# Side-chain swaps in a minibinder against EphG

The target is epoxide hydrolase EphG from Mycobacteriales.

Target sequence: MTDEAPETLVPTTDNASLVEKFLFALADEDFDTVESLAAPELVWQNVGLPSIRGRARIMALLRRGEGKVGFAVKFHRIAGEGNTVLTERTDAIIIGPLRLQFWVCGAFELRDGQITLWRDYFDLLDCLVKAPLRAIAGIAIPSLRPRF

Starting binder: DDEVLEILFRLDHPSLVLFFRVLKDIIKIFKAFYRDVLRDDPEDRREFRQFMDEFISFIKALLRIAIDRSEDDEKARRELERILEELEEIQREL

All structures and binding outcomes here are computational estimates, and none has been measured.

## Design 1: V to I at position 4, I to E at position 7

Problem: Is it correct that this variant of the binder's helix 1 outperforms the starting design?

Solution: Correct; it is predicted to bind better and becomes the incumbent, the design that later swaps build on. The longer I4 keeps target V129 and K130 and trades L133 for L125, while E7 still rests on target L133. Neither swap can be credited alone.

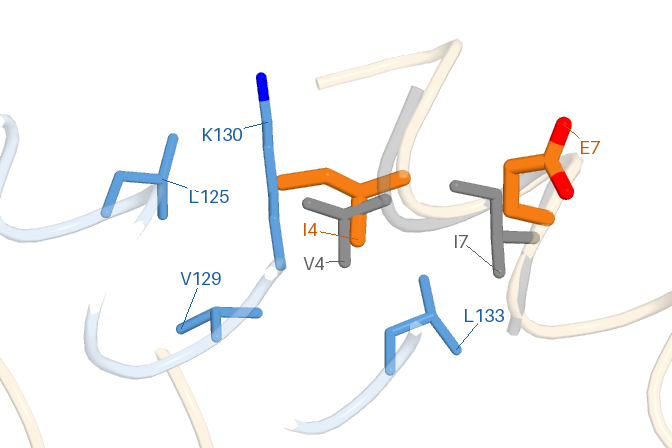
Swaps V to I at position 4 and I to E at position 7 (old side chains gray, new orange), with target L125, V129, K130 and L133 (blue). Throughout, dashed lines are the polar contacts of just the one model drawn; the discussion ignores those that don't recur across predictions.

## Design 2: F to Y at positions 30 and 58

Problem: Does this variant bind more tightly than the incumbent?

Solution: No, it is predicted to bind less tightly. Y30 in helix 2 keeps target L128, and Y58 in helix 3 keeps target L125. The added hydroxyls may be poorly suited to these greasy leucines.

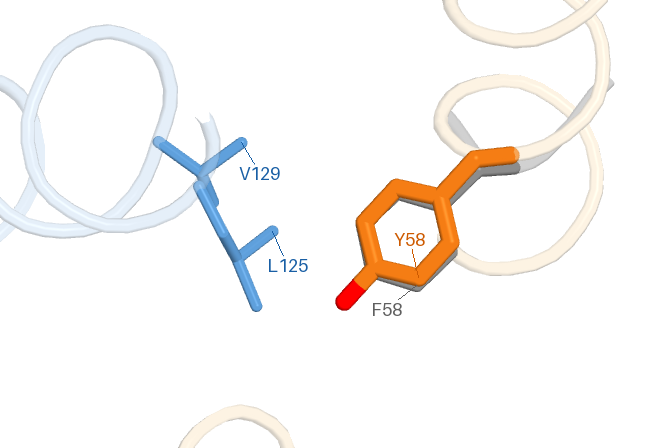
F to Y at position 58, with target L125 and V129.

## Design 3: L to M at position 38, F to Y at position 51

Problem: Good idea or bad idea for binding?

Solution: Bad idea; predicted binding drops sharply. M38 in helix 2 stays on target P50, but Y51 in helix 3 leaves target L49 for G48 and L124. Accommodating a hydroxyl there may be costly, though the flexible methionine could also contribute.

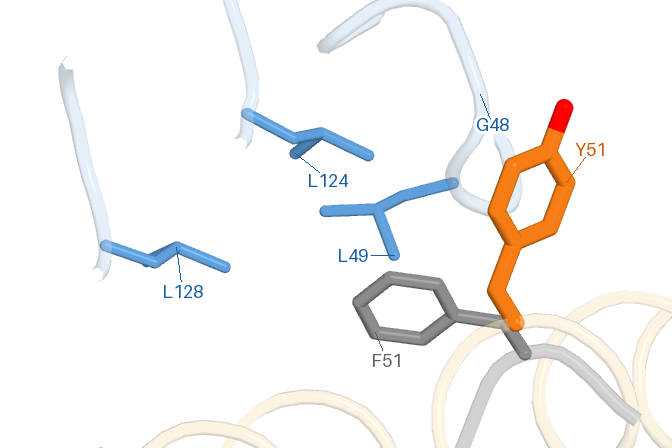
F to Y at position 51, with target G48, L49, L124 and L128.

## Design 4: I to V at position 4, I to T at 26, F to L at 48, F to I at 58

Problem: True or false: relative to the incumbent, these swaps would favor binding.

Solution: False; they are expected to disfavor it strongly. V4 retains only target K130, L48 loses target L49, and T26 and I58 make no lasting contact. Shrinking side chains across all three helices probably leaves hydrophobic surface uncovered.

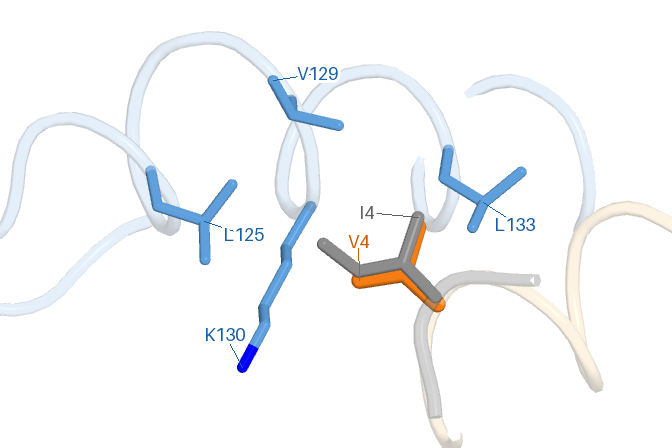
I to V at position 4, with target L125, V129, K130 and L133.

## Design 5: V to G at position 22

Problem: Is this version a better binder than the incumbent?

Solution: No, it is predicted to be far poorer. V22 leans on target L98, and glycine has no side chain to replace that contact. Its flexibility may also weaken helix 2.

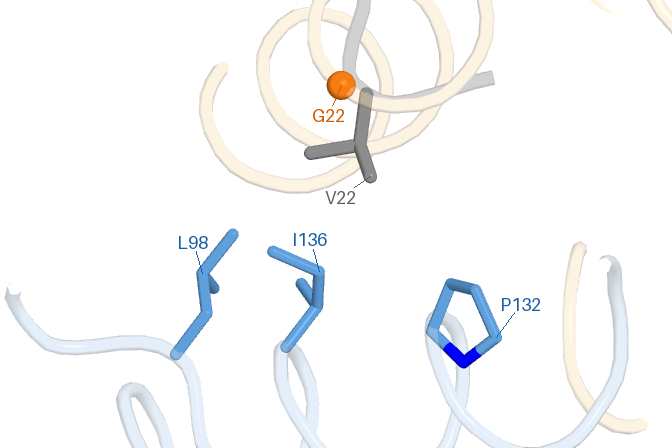
V to G at position 22, with target L98, P132 and I136.

## Design 6: L to V at position 8, S to G at 15, V to I at 22, F to N at 55

Problem: Is it correct that this variant outperforms the incumbent?

Solution: Incorrect; it is predicted to underperform badly. V8 meets target L133 and I22 adds target P132 and I136, but the binder shifts, and N55 in helix 3 loses target V129. A polar replacement for that ring, or glycine in helix 2, may outweigh the gains.

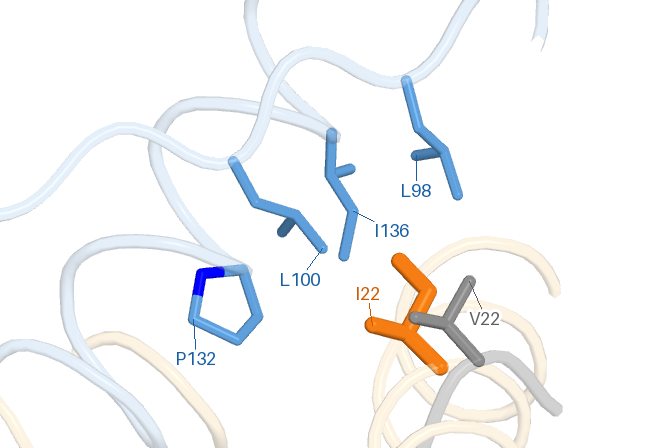
V to I at position 22, with target L98, L100, P132 and I136.

## Design 7: S to A at position 15, F to P at position 19

Problem: Does this variant bind more tightly than the incumbent?

Solution: No, modelled binding is far weaker, and the binder cannot be placed reliably. In the incumbent, S15 only grazes the target, while F19 covers target P132, L133 and I136. Proline removes that ring and lacks the backbone NH a helix needs, making it the likelier cause.

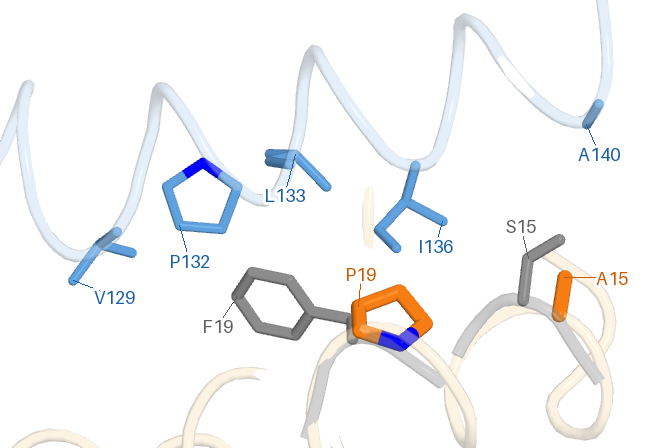
F to P at position 19 and S to A at position 15, overlaid on the earlier pose, with target V129, P132, L133, I136 and A140.

## Design 8: F to L at position 19, F to R at 33, V to S at 37, F to E at 48

Problem: Are these swaps a good idea for binding?

Solution: Bad idea; computed binding falls steeply. L19 preserves the old contacts, but R33 leaves target P50 and I52 and sits near target R64 and K68, which probably repel its positive charge. E48 only skims target P50, where the ring covered both that residue and target L49.

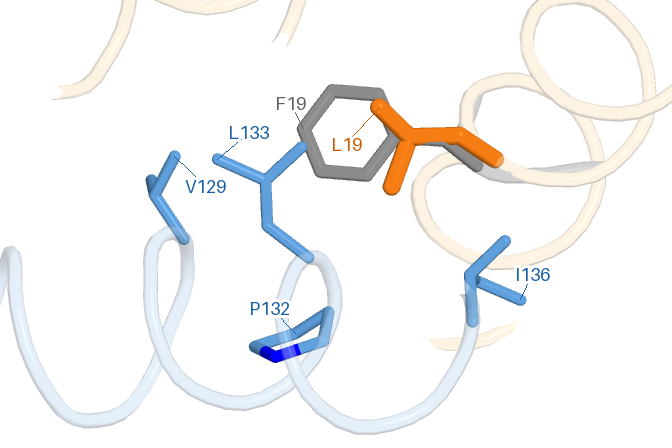
F to L at position 19, with target V129, P132, L133 and I136.

## Design 9: L to I at position 11, S to E at 15, L to Y at 38, F to L at 48

Problem: True or false: these swaps would improve on the incumbent's binding.

Solution: False; predicted binding is much worse. Y38 hydrogen-bonds to the backbone of target P50 and reaches target S51 and I52. However, I11 in the loop nearly loses target L133, and L48 scarcely reaches target P50. The lost packing may matter more than the new bond.

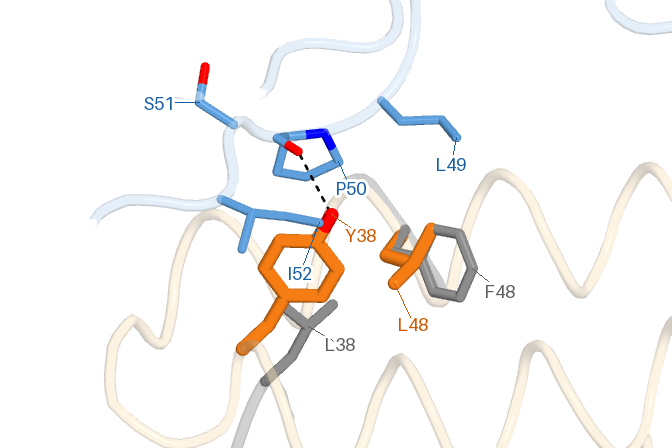
L to Y at position 38 and F to L at position 48, with target L49, P50, S51 and I52.

## Design 10: L to F at position 23, F to L at position 55

Problem: Is this version a better binder than the incumbent?

Solution: No, it is modelled as far poorer. Position 23 moves from target P132 to target L128, which L55 still touches but binder F30 loses. L55 also gives up target V129. The new ring may crowd its neighbors.

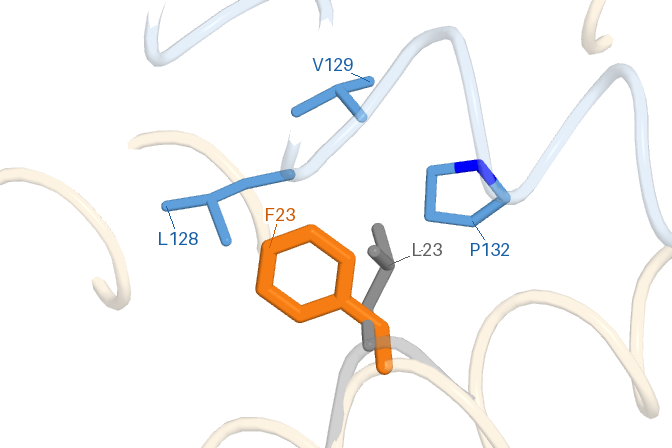
L to F at position 23, with target L128, V129 and P132.

## Design 11: I to F at position 4, L to I at 18, F to Y at 30, D to N at 44

Problem: Is it correct that this variant outperforms the incumbent?

Solution: Incorrect; it is predicted to fall far behind, with no dependable bound structure. In the incumbent, I4 lies against target L125, V129 and K130, while positions 18, 30 and 44 meet target I136, L128 and P50, respectively. Without new contacts to compare, the cause stays unresolved.

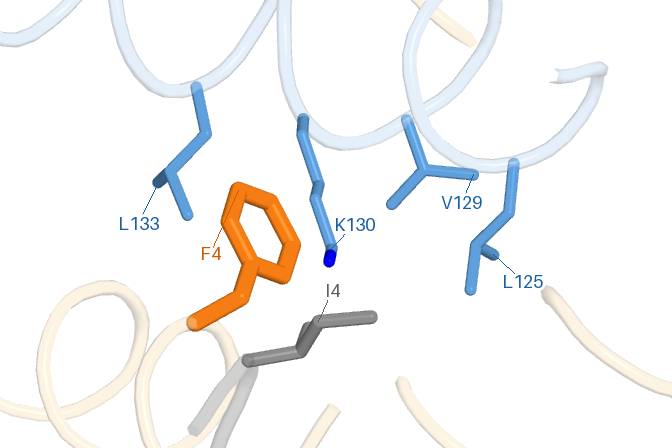
I to F at position 4, overlaid on the earlier pose, with target L125, V129, K130 and L133.

## Design 12: F to Y at position 19

Problem: Does this variant bind more tightly than the incumbent?

Solution: Yes, it is predicted to bind more tightly and becomes the incumbent. Y19 keeps the ring's contacts with target P132, L133 and I136 and adds a hydrogen bond to the backbone of target V129. This hydroxyl has a partner, which plausibly explains the gain even though binder F55 loses target V129.

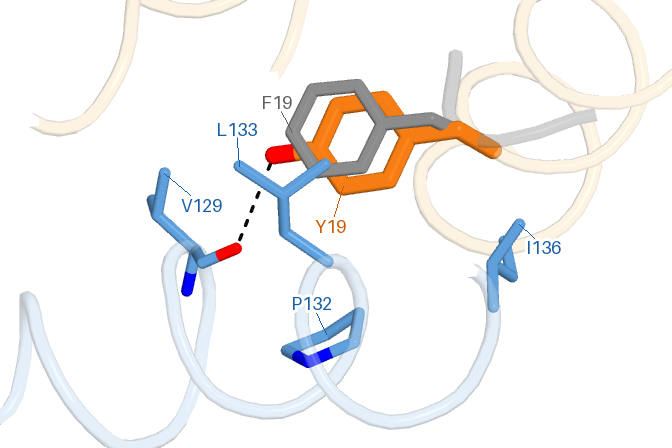
F to Y at position 19, with target V129, P132, L133 and I136.

## Design 13: V to W at position 37

Problem: Good idea or bad idea for binding?

Solution: Bad idea; predicted binding drops. W37 in helix 2 keeps a backbone hydrogen bond to target R57 and now lies against that arginine instead of target L61. Binder E7 and F33 also lose contacts, suggesting that the bulky ring disturbs the fit.

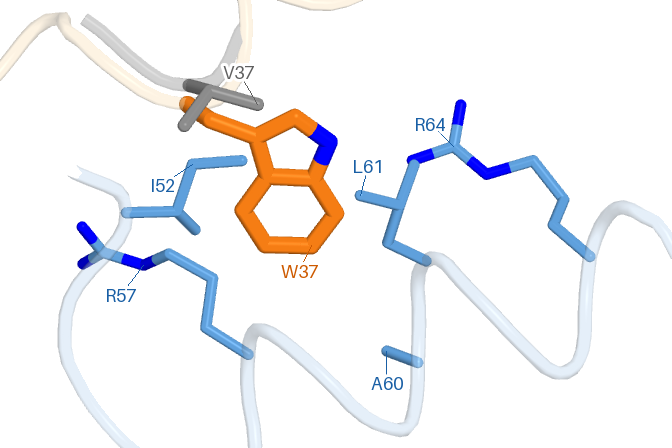
V to W at position 37, with target I52, R57, A60, L61 and R64.

## Design 14: L to M at position 23, I to A at 29, F to L at 30, F to V at 58

Problem: True or false: relative to the incumbent, these swaps would favor binding.

Solution: False; predicted binding is about the same, so the incumbent stays. M23 keeps target P132, and position 29 remains outside the interface. L30 only brushes target L128, and V58 loses target L125 and V129. New contacts from binder I26 and F33 may compensate.

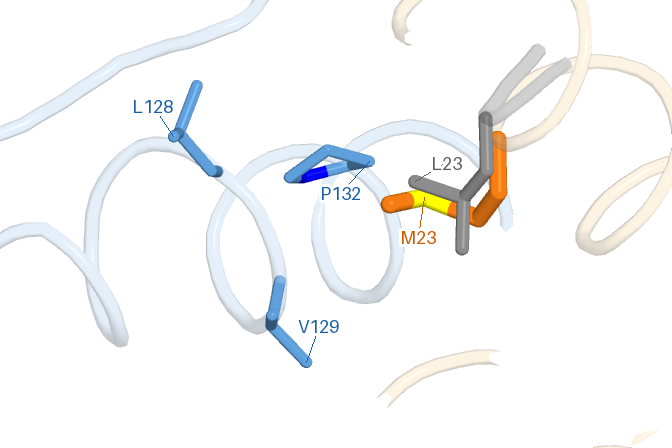
L to M at position 23, with target L128, V129 and P132.

## Design 15: A to D at position 32, F to M at position 51

Problem: Is this version a better binder than the incumbent?

Solution: No, it is predicted to be much poorer. D32 in helix 2 finds no steady partner, and M51 keeps target L49 but loses target L128. Binder D44 and F48 lose contacts while F30 and Y34 gain them, so the contacts do not clearly explain so large a drop.

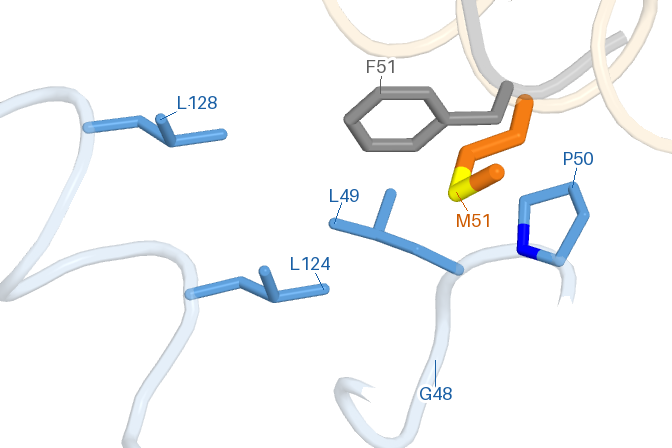
F to M at position 51, with target G48, L49, P50, L124 and L128.

## Design 16: L to E at position 23, A to D at 32, D to P at 36, D to E at 40

Problem: Is it correct that this variant outperforms the incumbent?

Solution: Correct; it is predicted to bind better, and all four swaps enter the incumbent. D32 now forms a salt bridge with target R64, and the longer E40 in the loop forms one with target R57. E23 stays on target P132, and P36 lightly touches target R57 and L61. The new charge pairs probably help, but no swap is tested alone.

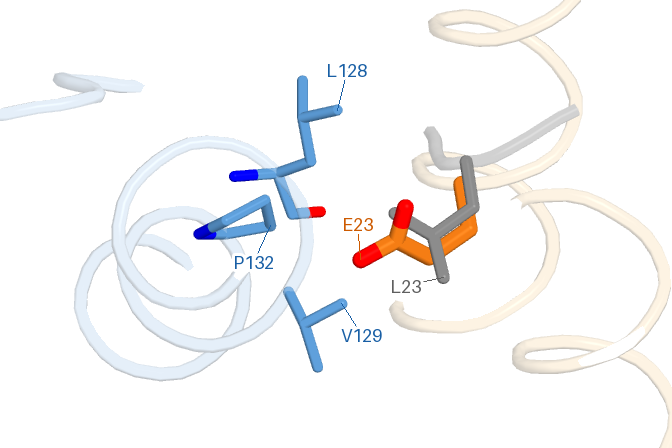
L to E at position 23, with target L128, V129 and P132.

## Design 17: F to Y at position 55

Problem: Does this variant bind more tightly than the incumbent?

Solution: No, it is predicted to bind about as tightly, and F55 stays. Either ring rests on target L128, and the hydroxyl gains no hydrogen bond to the target.

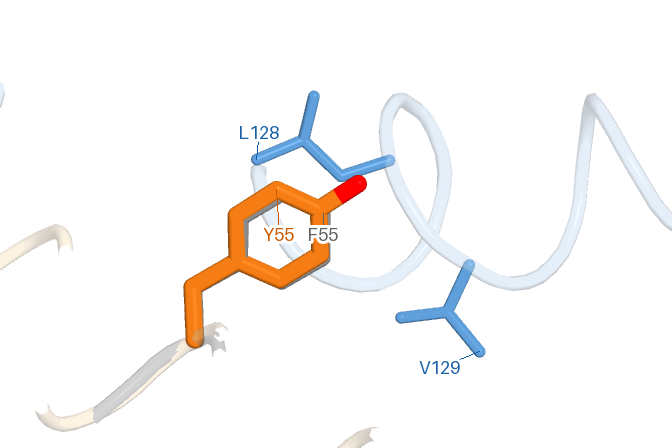
F to Y at position 55, with target L128 and V129.

## Design 18: F to M at position 51

Problem: Good idea or bad idea for binding?

Solution: Neither, really; predicted binding holds steady, and F51 stays. M51 keeps target L49 but gives up target L124 and L128. The same swap accompanies a large loss in design 15, so its effect may depend on the surrounding sequence.

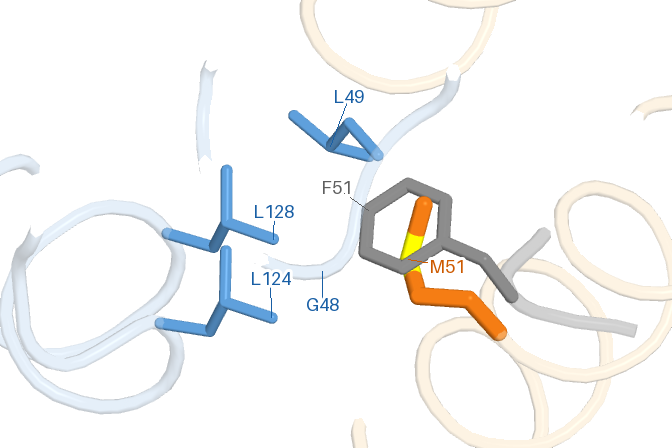
F to M at position 51, with target G48, L49, L124 and L128.

## The resulting binder

Design 16 is the best overall, with predicted binding far better than the start and a confidently modelled interface. It carries I4 and E7 from design 1, Y19 from design 12, and its own E23, D32, P36 and E40.

Final sequence: DDEILEELFRLDHPSLVLYFRVEKDIIKIFKDFYRPVLREDPEDRREFRQFMDEFISFIKALLRIAIDRSEDDEKARRELERILEELEEIQREL

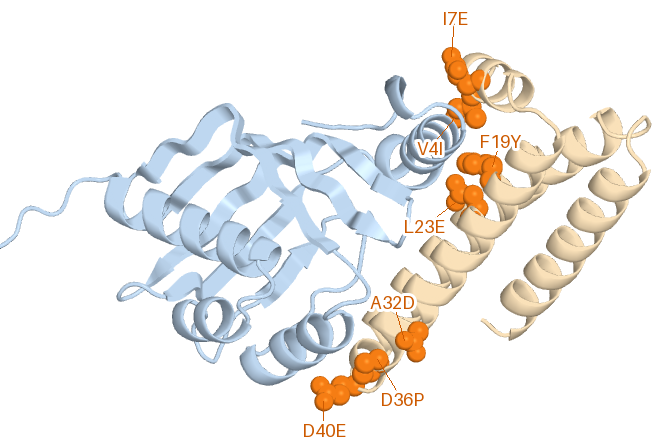
The final complex, with the target pale blue, the binder pale orange and side chains that differ from the start as orange spheres.

## What EphG wants from a binder

The predictions favor broad hydrophobic coverage. Binder I4, L11, L18, Y19, F55 and F58 cover the target's helical surface from L125 to I136, and binder V22 meets target L98. Binder F33, Y34, L38 and F48 cover the target loop around P50, while binder F30 and F51 span both patches. Not every ring is essential: smaller nonpolar residues at positions 30, 51 and 58 are tolerated in some backgrounds.

Polar groups are favored where they have partners: tyrosine at position 19 for the backbone of target V129, and, within a group of swaps, acids at positions 32 and 40 for target R64 and R57.

The predictions disfavor glycine at position 22 and tryptophan at 37. Combined swaps also argue, less directly, against proline at 19, a positive charge at 33, tyrosine at 30 or 51, and giving up the ring at 48 or 55.